User: The target is a putative Gram-negative pili assembly chaperone from an unclassified Cyanobium.

Target sequence: MGSERPCVSLCSESLLGSLCREADRLWQRCRSLAGALERCMDPHLRARLSAELADLQRRRGELERLARAWHRRGGLDPLLLAFLAEISSRSIGRGVGEAL

Starting nanobody, numbered sequentially along the chain: QVQLVESGGGLVQAGGSLRLSCAASGNILKPKAVGWYRQTPGSQRELVATIFYYTGSTAGNTNYVDSVKGRFTISGDNAKNTVYLQMSSLKPEDTAVYYCNLVQLDTSRDRLYDYWGQGTQVTVSS

Here is the predicted structure of the unmutated complex.
């Protein structure tokens, strides 16, 4: 059959796999926060949501920069690193609908 | 379980064109990324082009390495679960075995999957 090379295997237990999953959860949470901000009228709640969103966006930036730095260094699976970078940099759509 | 089958390789003269296909069968998920790698004997595989799909999107985001930029185009047909690499202005240094690689994230189960094809030979004569 075809060559099957496990990078993170069929289970997501490697570091790169874990980071990709984290990046996806961060993106989902950021979209949810952005949507909540679009609907929220309370200035105090808006401030708290904005602060949380900023923290999560900072973490996403860290993951993207890590993926690109590891890509330049070489030695790790480039497609997985590109995948991590893409998920980490994916637009959150400013809360206008879930599909953006 | 996903299987990938590459096709479209062959012998071509320098300056010529080939189109590689990577047909995927099985449970295809998003977000996903498909990459074309190439490998010459004695060297590590080199990623040359990627296409990335987000959940809910039919348009893919593409990237290329500098040595093939402007000459290779990666594209996809989601209805057929197939990704293509259109190679133009081929050079002898493009001679390699080309491999298709799929990574996909199952967001409902929080799992990442990685699959490879068997490869297809591309030979560019001078």
């Amino acid at each position: 059959m075809g060559s099957e090379r496990p990078c993170v295997s069929l289970c997501s237990e490697s570091l790169l796999g874990s980071l990709c999953r984290e990046a996806d959860r961060l993106w989902q949470r950021c979209r949810s926060l952005a949507g909540a901000l679009e609907r929220c009228m309370d200035p105090h709640l808006r401030a708290r949501l904005s602060a949380e969103l900023a923290d999560l966006q900072r973490r996403r930036g860290e993951l993207e920069r890590l993926a690109r730095a590891w890509h330049r260094r070489g030695g790790l699976d480039p497609l997985l690193l590109a995948f991590l970078a893409e998920i980490s940099s994916r637009s959150i759509g400013r809360g206008v609908g879930e599909a953006l | 379980q996903v299987q990938l089958v590459e096709s479209g390789g062959g012998l071509v003269q320098a300056g010529g064109s080939l189109r590689l296909s990577c047909a995927a069968s099985g449970n295809i998920l998003k977000p996903k990324a498909v990459g074309w790698y190439r490998q010459t004997p004695g060297s590590q595989r080199e990623l040359v082009a990627t296409i990335f799909y987000y959940t809910g999107s039919t348009a893919g985001n593409t990237n290329y390495v500098d040595s093939v930029k402007g000459r290779f185009t990666i594209s996809g047909d989601n209805a057929k679960n197939t990704v293509y690499l259109q190679m133009s202005s081929l050079k002898p240094e493009d001679t390699a075995v080309y491999y298709c690689n799929l990574v996909q994230l199952d967001t409902s189960r929080d799992r990442l999957y990685d699959y490879w094809g068997q490869g297809t030979q591309v030979t560019v004569s001078s």

All structures and effects on binding here are computed predictions, not measurements.

Estimate whether D110Q in the nanobody's CDR3 improves, impairs or maintains binding.

Expert: It likely maintains binding. D110 forms salt bridges with the target's R21 and R25. Neutral Q110 gives these up but hydrogen bonds to R25, while the binder's D114 gains contact with the target's C11. A negative charge at 110 appears dispensable. The starting design remains the baseline.

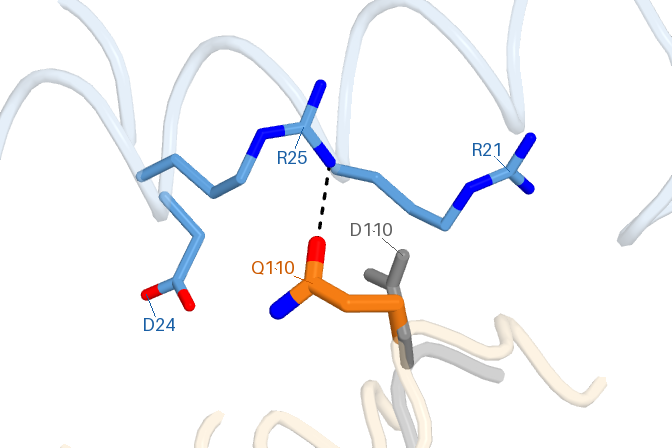
D110Q beside the target's R21, D24 and R25, with the old side chain gray, the new one orange and target residues blue. Here and below, any dashes link polar atoms that lie close in one sampled model; the discussion ignores those that don't recur across predictions.

User: What would you expect V103T with Y115W, both in CDR3, to do to binding?

Expert: Probably weaken it greatly, so both are dropped. V103 sits against the target's hydrophobic L79, L80 and F83, while Y115 has no steady partner. The mutant has no reliably predicted placement. Burying threonine's hydroxyl in that patch could be costly, but the substitutions are not separated.

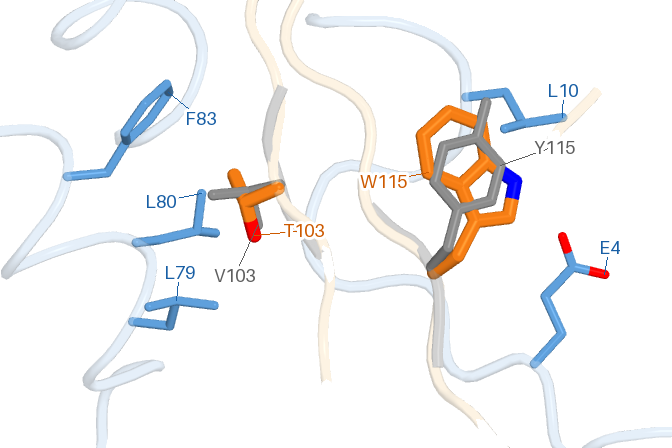
V103T and Y115W, overlaid on the earlier pose, with target E4, L10, L79, L80 and F83.

User: Is the mutant with Y54D in CDR2 and T107Y in CDR3 a stronger or weaker binder than the baseline?

Expert: Stronger, by prediction. Y54 hydrogen bonds to the target's E86 and leans on R90, whereas D54 forms a salt bridge with that arginine. T107 only grazes the target's D24 and Q28, while Y107 hydrogen bonds to D24. The pose shifts, and the binder's D110 stops packing against R21. Either substitution could explain the gain, and both enter the baseline.

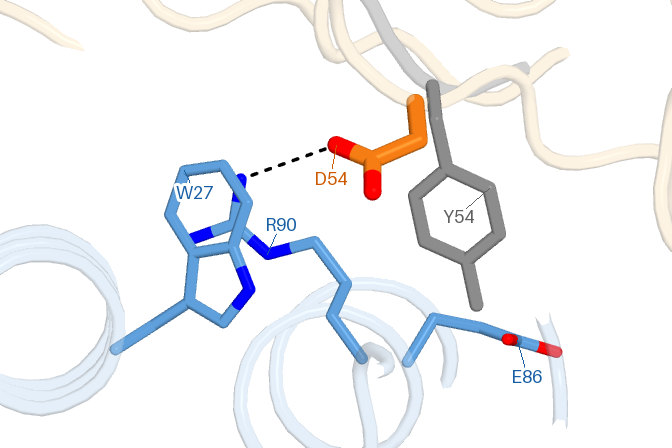
Y54D with the target's W27, E86 and R90.

User: Estimate how D54S with Y115V affects binding.

Expert: It likely stays about the same, and the baseline stands. S54 replaces the salt bridge to the target's R90 with a hydrogen bond, and V115 finds the target's V8. The binder's T55 and Y107 also pick up the target's W27 and Q28, respectively. These additions may offset the lost charge pairing.

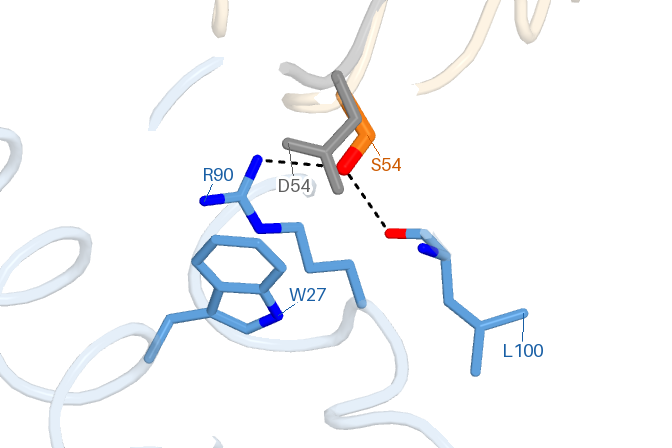
D54S with the target's W27, R90 and L100.

User: What would you expect from L105F in CDR3?

Expert: Probably weaker binding, so leucine stays. L105 lies against the target's D24 and F83. F105 keeps F83 but trades D24 for R21. A broad, rigid ring may fit between these helical residues less well than an aliphatic side chain.

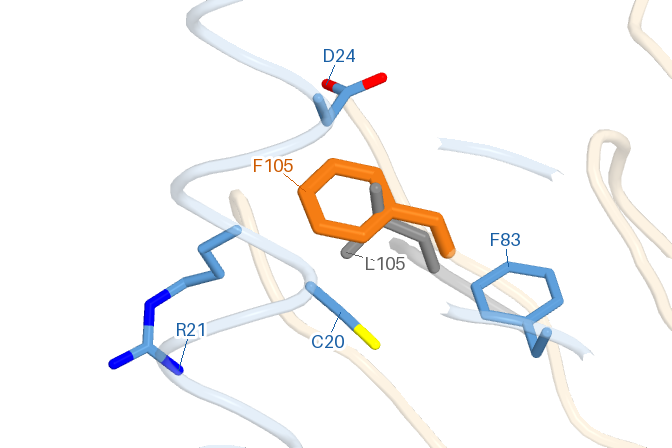
L105F with the target's C20, R21, D24 and F83.

User: Is S57D in CDR2 with D110P stronger or weaker than the baseline?

Expert: Much weaker in the prediction, and neither is kept. Position 57 has no steady target contact with either residue. P110 loses the salt bridges to the target's R21 and R25 and only brushes R21. Since glutamine was tolerated without that charge, proline's constraint on the backbone is a plausible cause, though S57D may contribute.

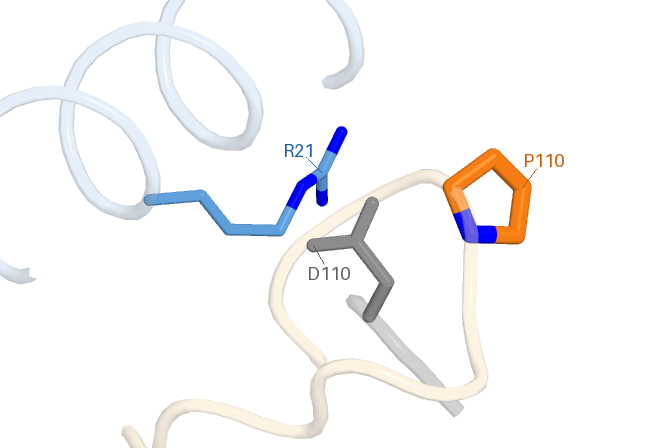
D110P near the target's R21, with the old binder overlaid on the new pose.

User: Estimate the effect of F52Y in CDR2 together with V103T.

Expert: It likely impairs binding severely, leaving the baseline unchanged. F52 rests on the target's F83, E86, I87 and R90, and V103 on L79, L80 and F83. Each substitution brings a hydroxyl to a nonpolar side chain, and no dependable pose emerges. V103T is common to this and an earlier collapse, which casts suspicion on it without isolating it.

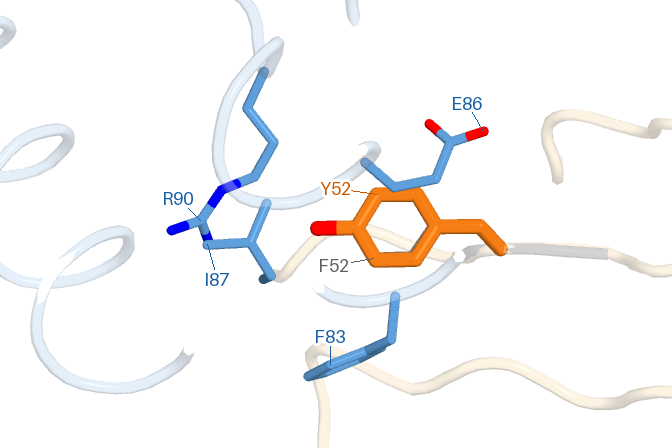
F52Y, overlaid on the earlier pose, with target F83, E86, I87 and R90.

User: What would you expect G35S in CDR1 with Y115R to do?

Expert: Probably weaken binding greatly, so both are discarded. G35 just reaches the target's L79, and Y115 has no consistent contact. The mutant's placement is too uncertain to read new contacts from. Serine might crowd L79, but the added positive charge at 115 could also be responsible.

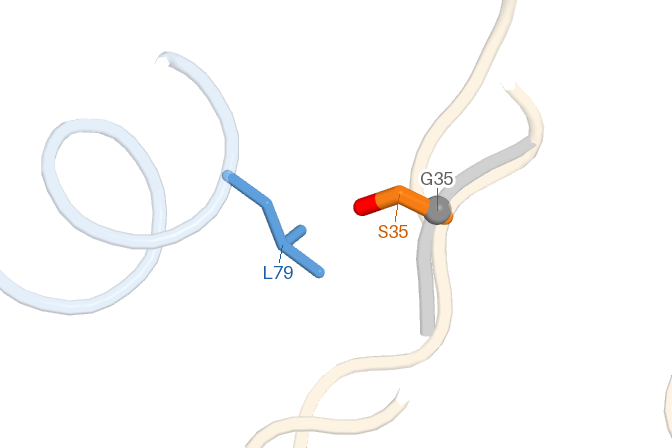
G35S, overlaid on the earlier pose, beside the target's L79.

User: Is G35F with N101S in CDR3 a stronger or weaker binder?

Expert: Far weaker, as modelled, and the baseline holds. G35 and N101 both border the target's L79, with N101 packed against it. Again there is no trustworthy pose. Glycine may leave room for L79 that any side chain would take up, although shortening N101 could also remove support.

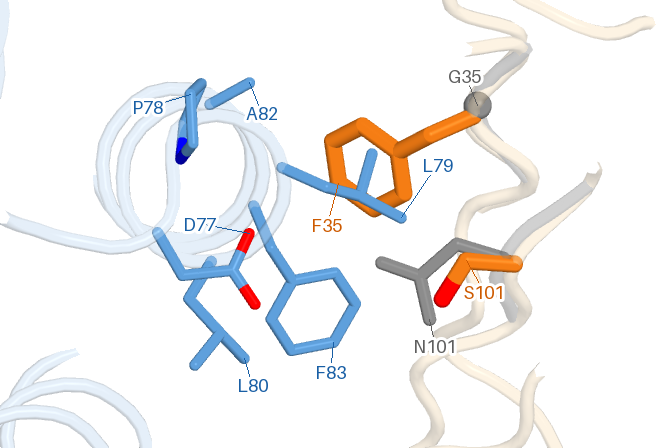
G35F and N101S, overlaid on the earlier pose, with target D77, P78, L79, L80, A82 and F83.

User: Estimate what D54N with R111Q in CDR3 does to binding.

Expert: It likely impairs it greatly, and neither carries forward. N54 exchanges the salt bridge for a hydrogen bond to the target's R90 and also touches W27. Q111 loses the contact R111 makes with the target's S12. The contacts don't explain so large a drop, since the mutant with neutral S54 held level.

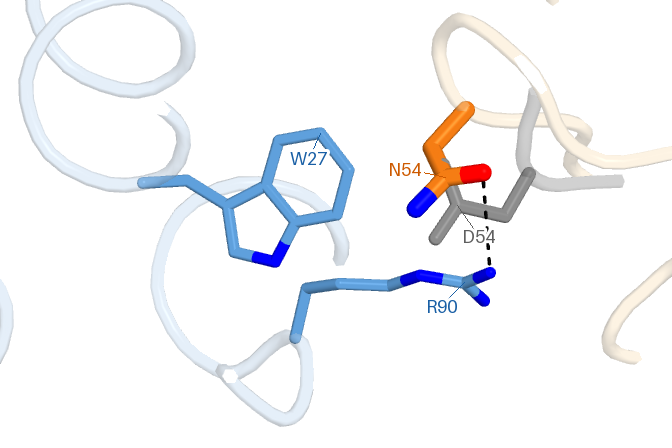
D54N with the target's W27 and R90.

User: What would you expect from F52I with D114N in CDR3?

Expert: Probably weaker binding, so the baseline stays. I52 keeps the target's F83 and E86 and gains A82, but loses I87 and R90. D114 touches the target's C11 and lies near the like-charged D77, whereas N114 hydrogen bonds to E13. The binder's N61 also packs against E86. Relieving the repulsion should help, so losing the ring at 52 may be the cost.

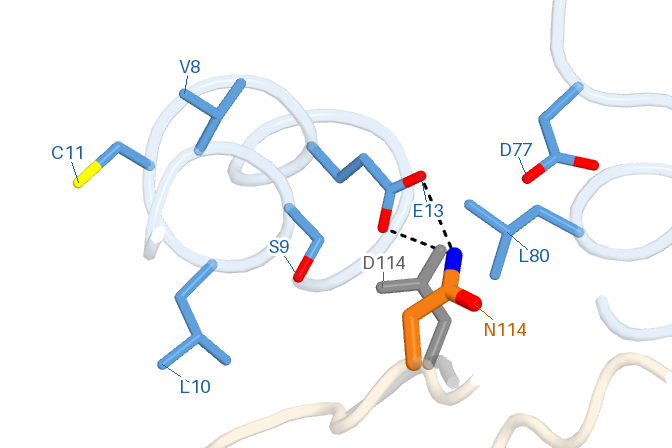
D114N with the target's V8, S9, L10, C11, E13, D77 and L80.

User: Is the reversion Y107T stronger or weaker than the baseline?

Expert: Stronger, according to the prediction, and it becomes the baseline. T107 still touches the target's D24, though without tyrosine's hydrogen bond, and the binder's D110 packs against R21 again. The smaller residue may let CDR3 settle better. Only Y54D now differs from the start, so that substitution accounts for the earlier gain.

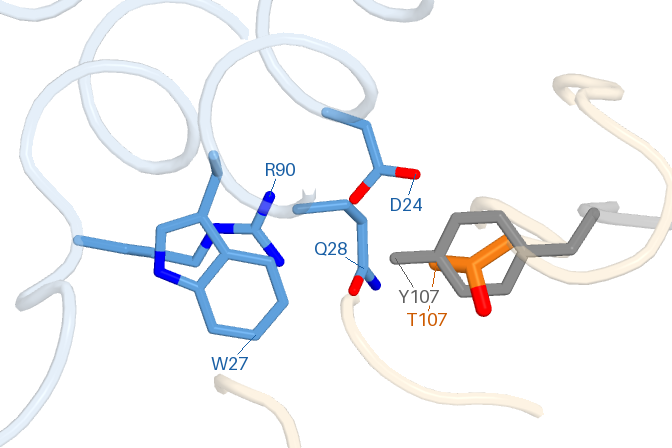
Y107T with the target's D24, W27, Q28 and R90.

User: Estimate the effect of F52I alone.

Expert: It likely impairs binding, so F52 is retained. Isoleucine keeps the target's F83 and E86 but swaps I87 for A82. The pose shifts, with the binder's P31 also losing I87 and L105 gaining R21. With the substitution isolated, the inference is that a flat aromatic ring covers this helix better than a smaller, branched side chain.

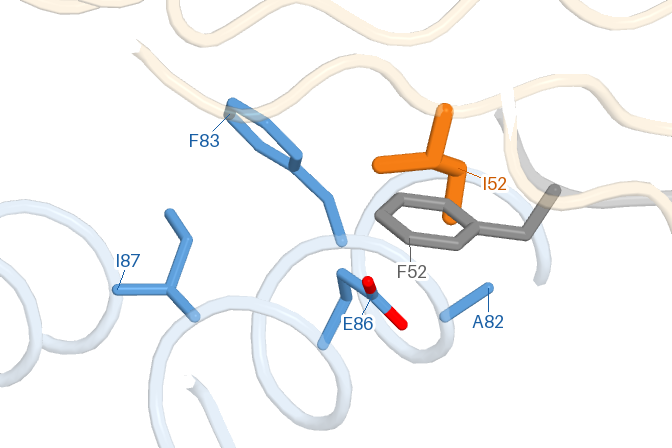
F52I with the target's A82, F83, E86 and I87.

User: What would you expect D110Y with Y115W to do?

Expert: Probably weaken binding, and both are left out. Y110 still lies against the target's R21 but forms no salt bridge with it or R25. Y115 skims the target's C7, and W115 merely skims V8. The added bulk appears to buy little, though either substitution could cause the decline.

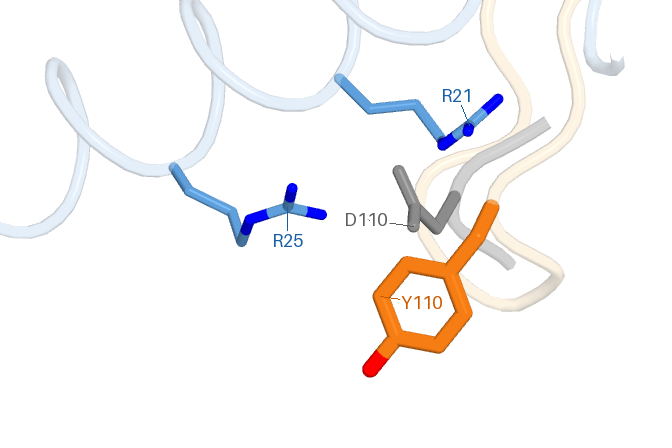
D110Y with the target's R21 and R25.

User: Is L105I with D114Q a stronger or weaker binder?

Expert: It is predicted to be stronger, and both join the baseline. I105 keeps the target's D24 and F83 and adds R21. Q114 leaves the target's C11 to hydrogen bond with D77 and pack against L80, as suits a longer, neutral amide beside an acid.

The pose shifts too. In CDR1, K32 gains a salt bridge to D24 and contact with F83, while P31 loses F83 and I87. The binder's framework Y37 gives up its hydrogen bond to D77. Neither substitution can be credited alone.

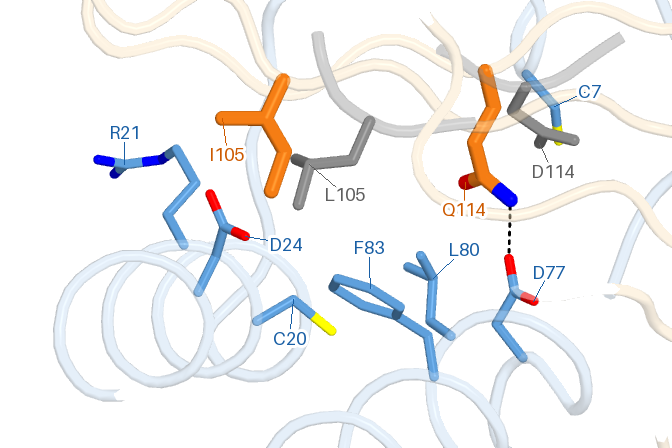
L105I and D114Q with the target's C7, C20, R21, D24, D77, L80 and F83.

User: Estimate how R111W with Q114V changes binding.

Expert: It likely impairs it, so the baseline is unchanged. R111 only grazes the target's S12, E13 and R21, while W111 rests on C11. V114 keeps the target's L80 but cannot hydrogen bond to D77. The binder's Y37 regains that partner, and its A33 meets L79. Losing the amide may matter, though the tryptophan could share the blame.

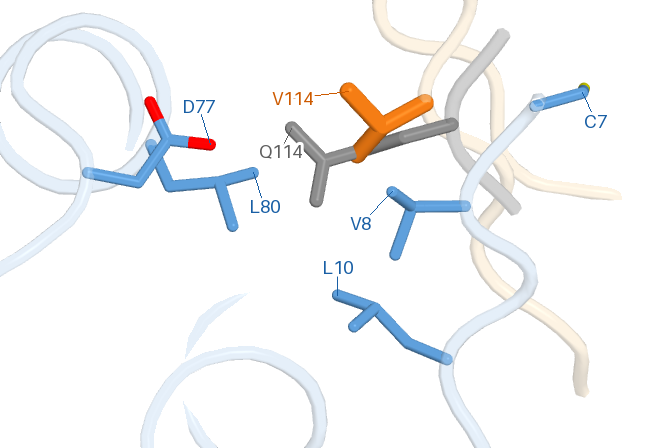
Q114V with the target's C7, V8, L10, D77 and L80.

User: What would you expect from F52L with G56H, both in CDR2?

Expert: Probably weaker binding, so neither is adopted. L52 keeps the target's A82 and E86 but loses F83. G56 brushes the target's V96, while H56 finds no steady partner. As the pose shifts, the binder's K32 and D54 stop packing against D24 and W27, and its N61 loses a hydrogen bond to E86. New A33 contact with L79 and a Y37 bond to D77 apparently don't compensate. This fits a preference for the ring at 52, although G56H is not ruled out.

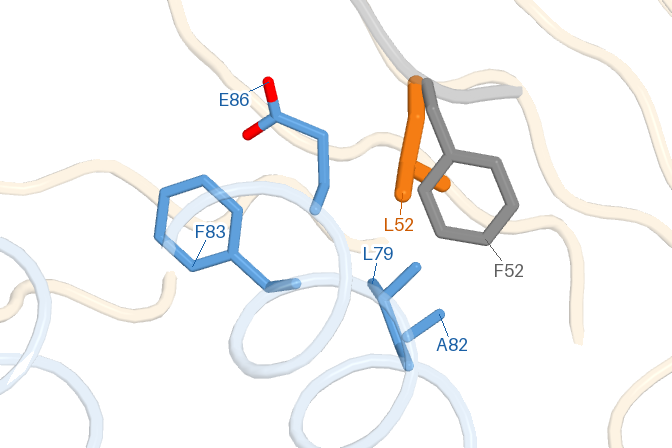
F52L with target L79, A82, F83 and E86, the old binder overlaid on the new pose.

User: Which design is best overall, and what does this target want?

Expert: The best carries Y54D, L105I and D114Q. It has a confidently modelled interface and is predicted to bind far better than the start.

Its sequence: QVQLVESGGGLVQAGGSLRLSCAASGNILKPKAVGWYRQTPGSQRELVATIFYDTGSTAGNTNYVDSVKGRFTISGDNAKNTVYLQMSSLKPEDTAVYYCNLVQIDTSRDRLYQYWGQGTQVTVSS

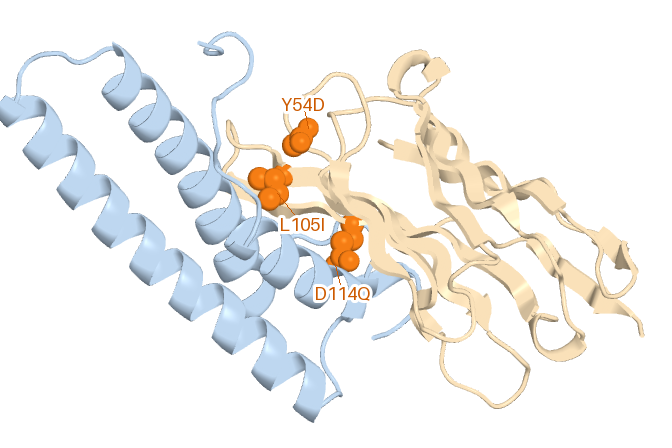
The final complex, target pale blue and binder pale orange, with side chains that differ from the start as orange spheres.

The predictions favor covering the target's hydrophobic L79, L80 and F83 with well-fitted side chains: aromatic F52 and aliphatic V103, I105 and L112. The binder's Y37, L47, T50 and N101 surround L79, where glycine at 35 seems the safest choice.

Around that core, they favor polar partners. Aspartate beats tyrosine at 54, near the target's R90, although the final pose shows it packing against R90 and W27 without the salt bridge. Neutral Q114 suits the target's D77, K32 pairs with D24, and N61 hydrogen bonds to E86. D110 pairs with R21, though glutamine was tolerated in the starting design.

They disfavor isoleucine at 52, phenylalanine at 105 and tyrosine at 107. On evidence from paired substitutions only, they also caution against threonine at 103, side chains at 35, and proline or tyrosine at 110.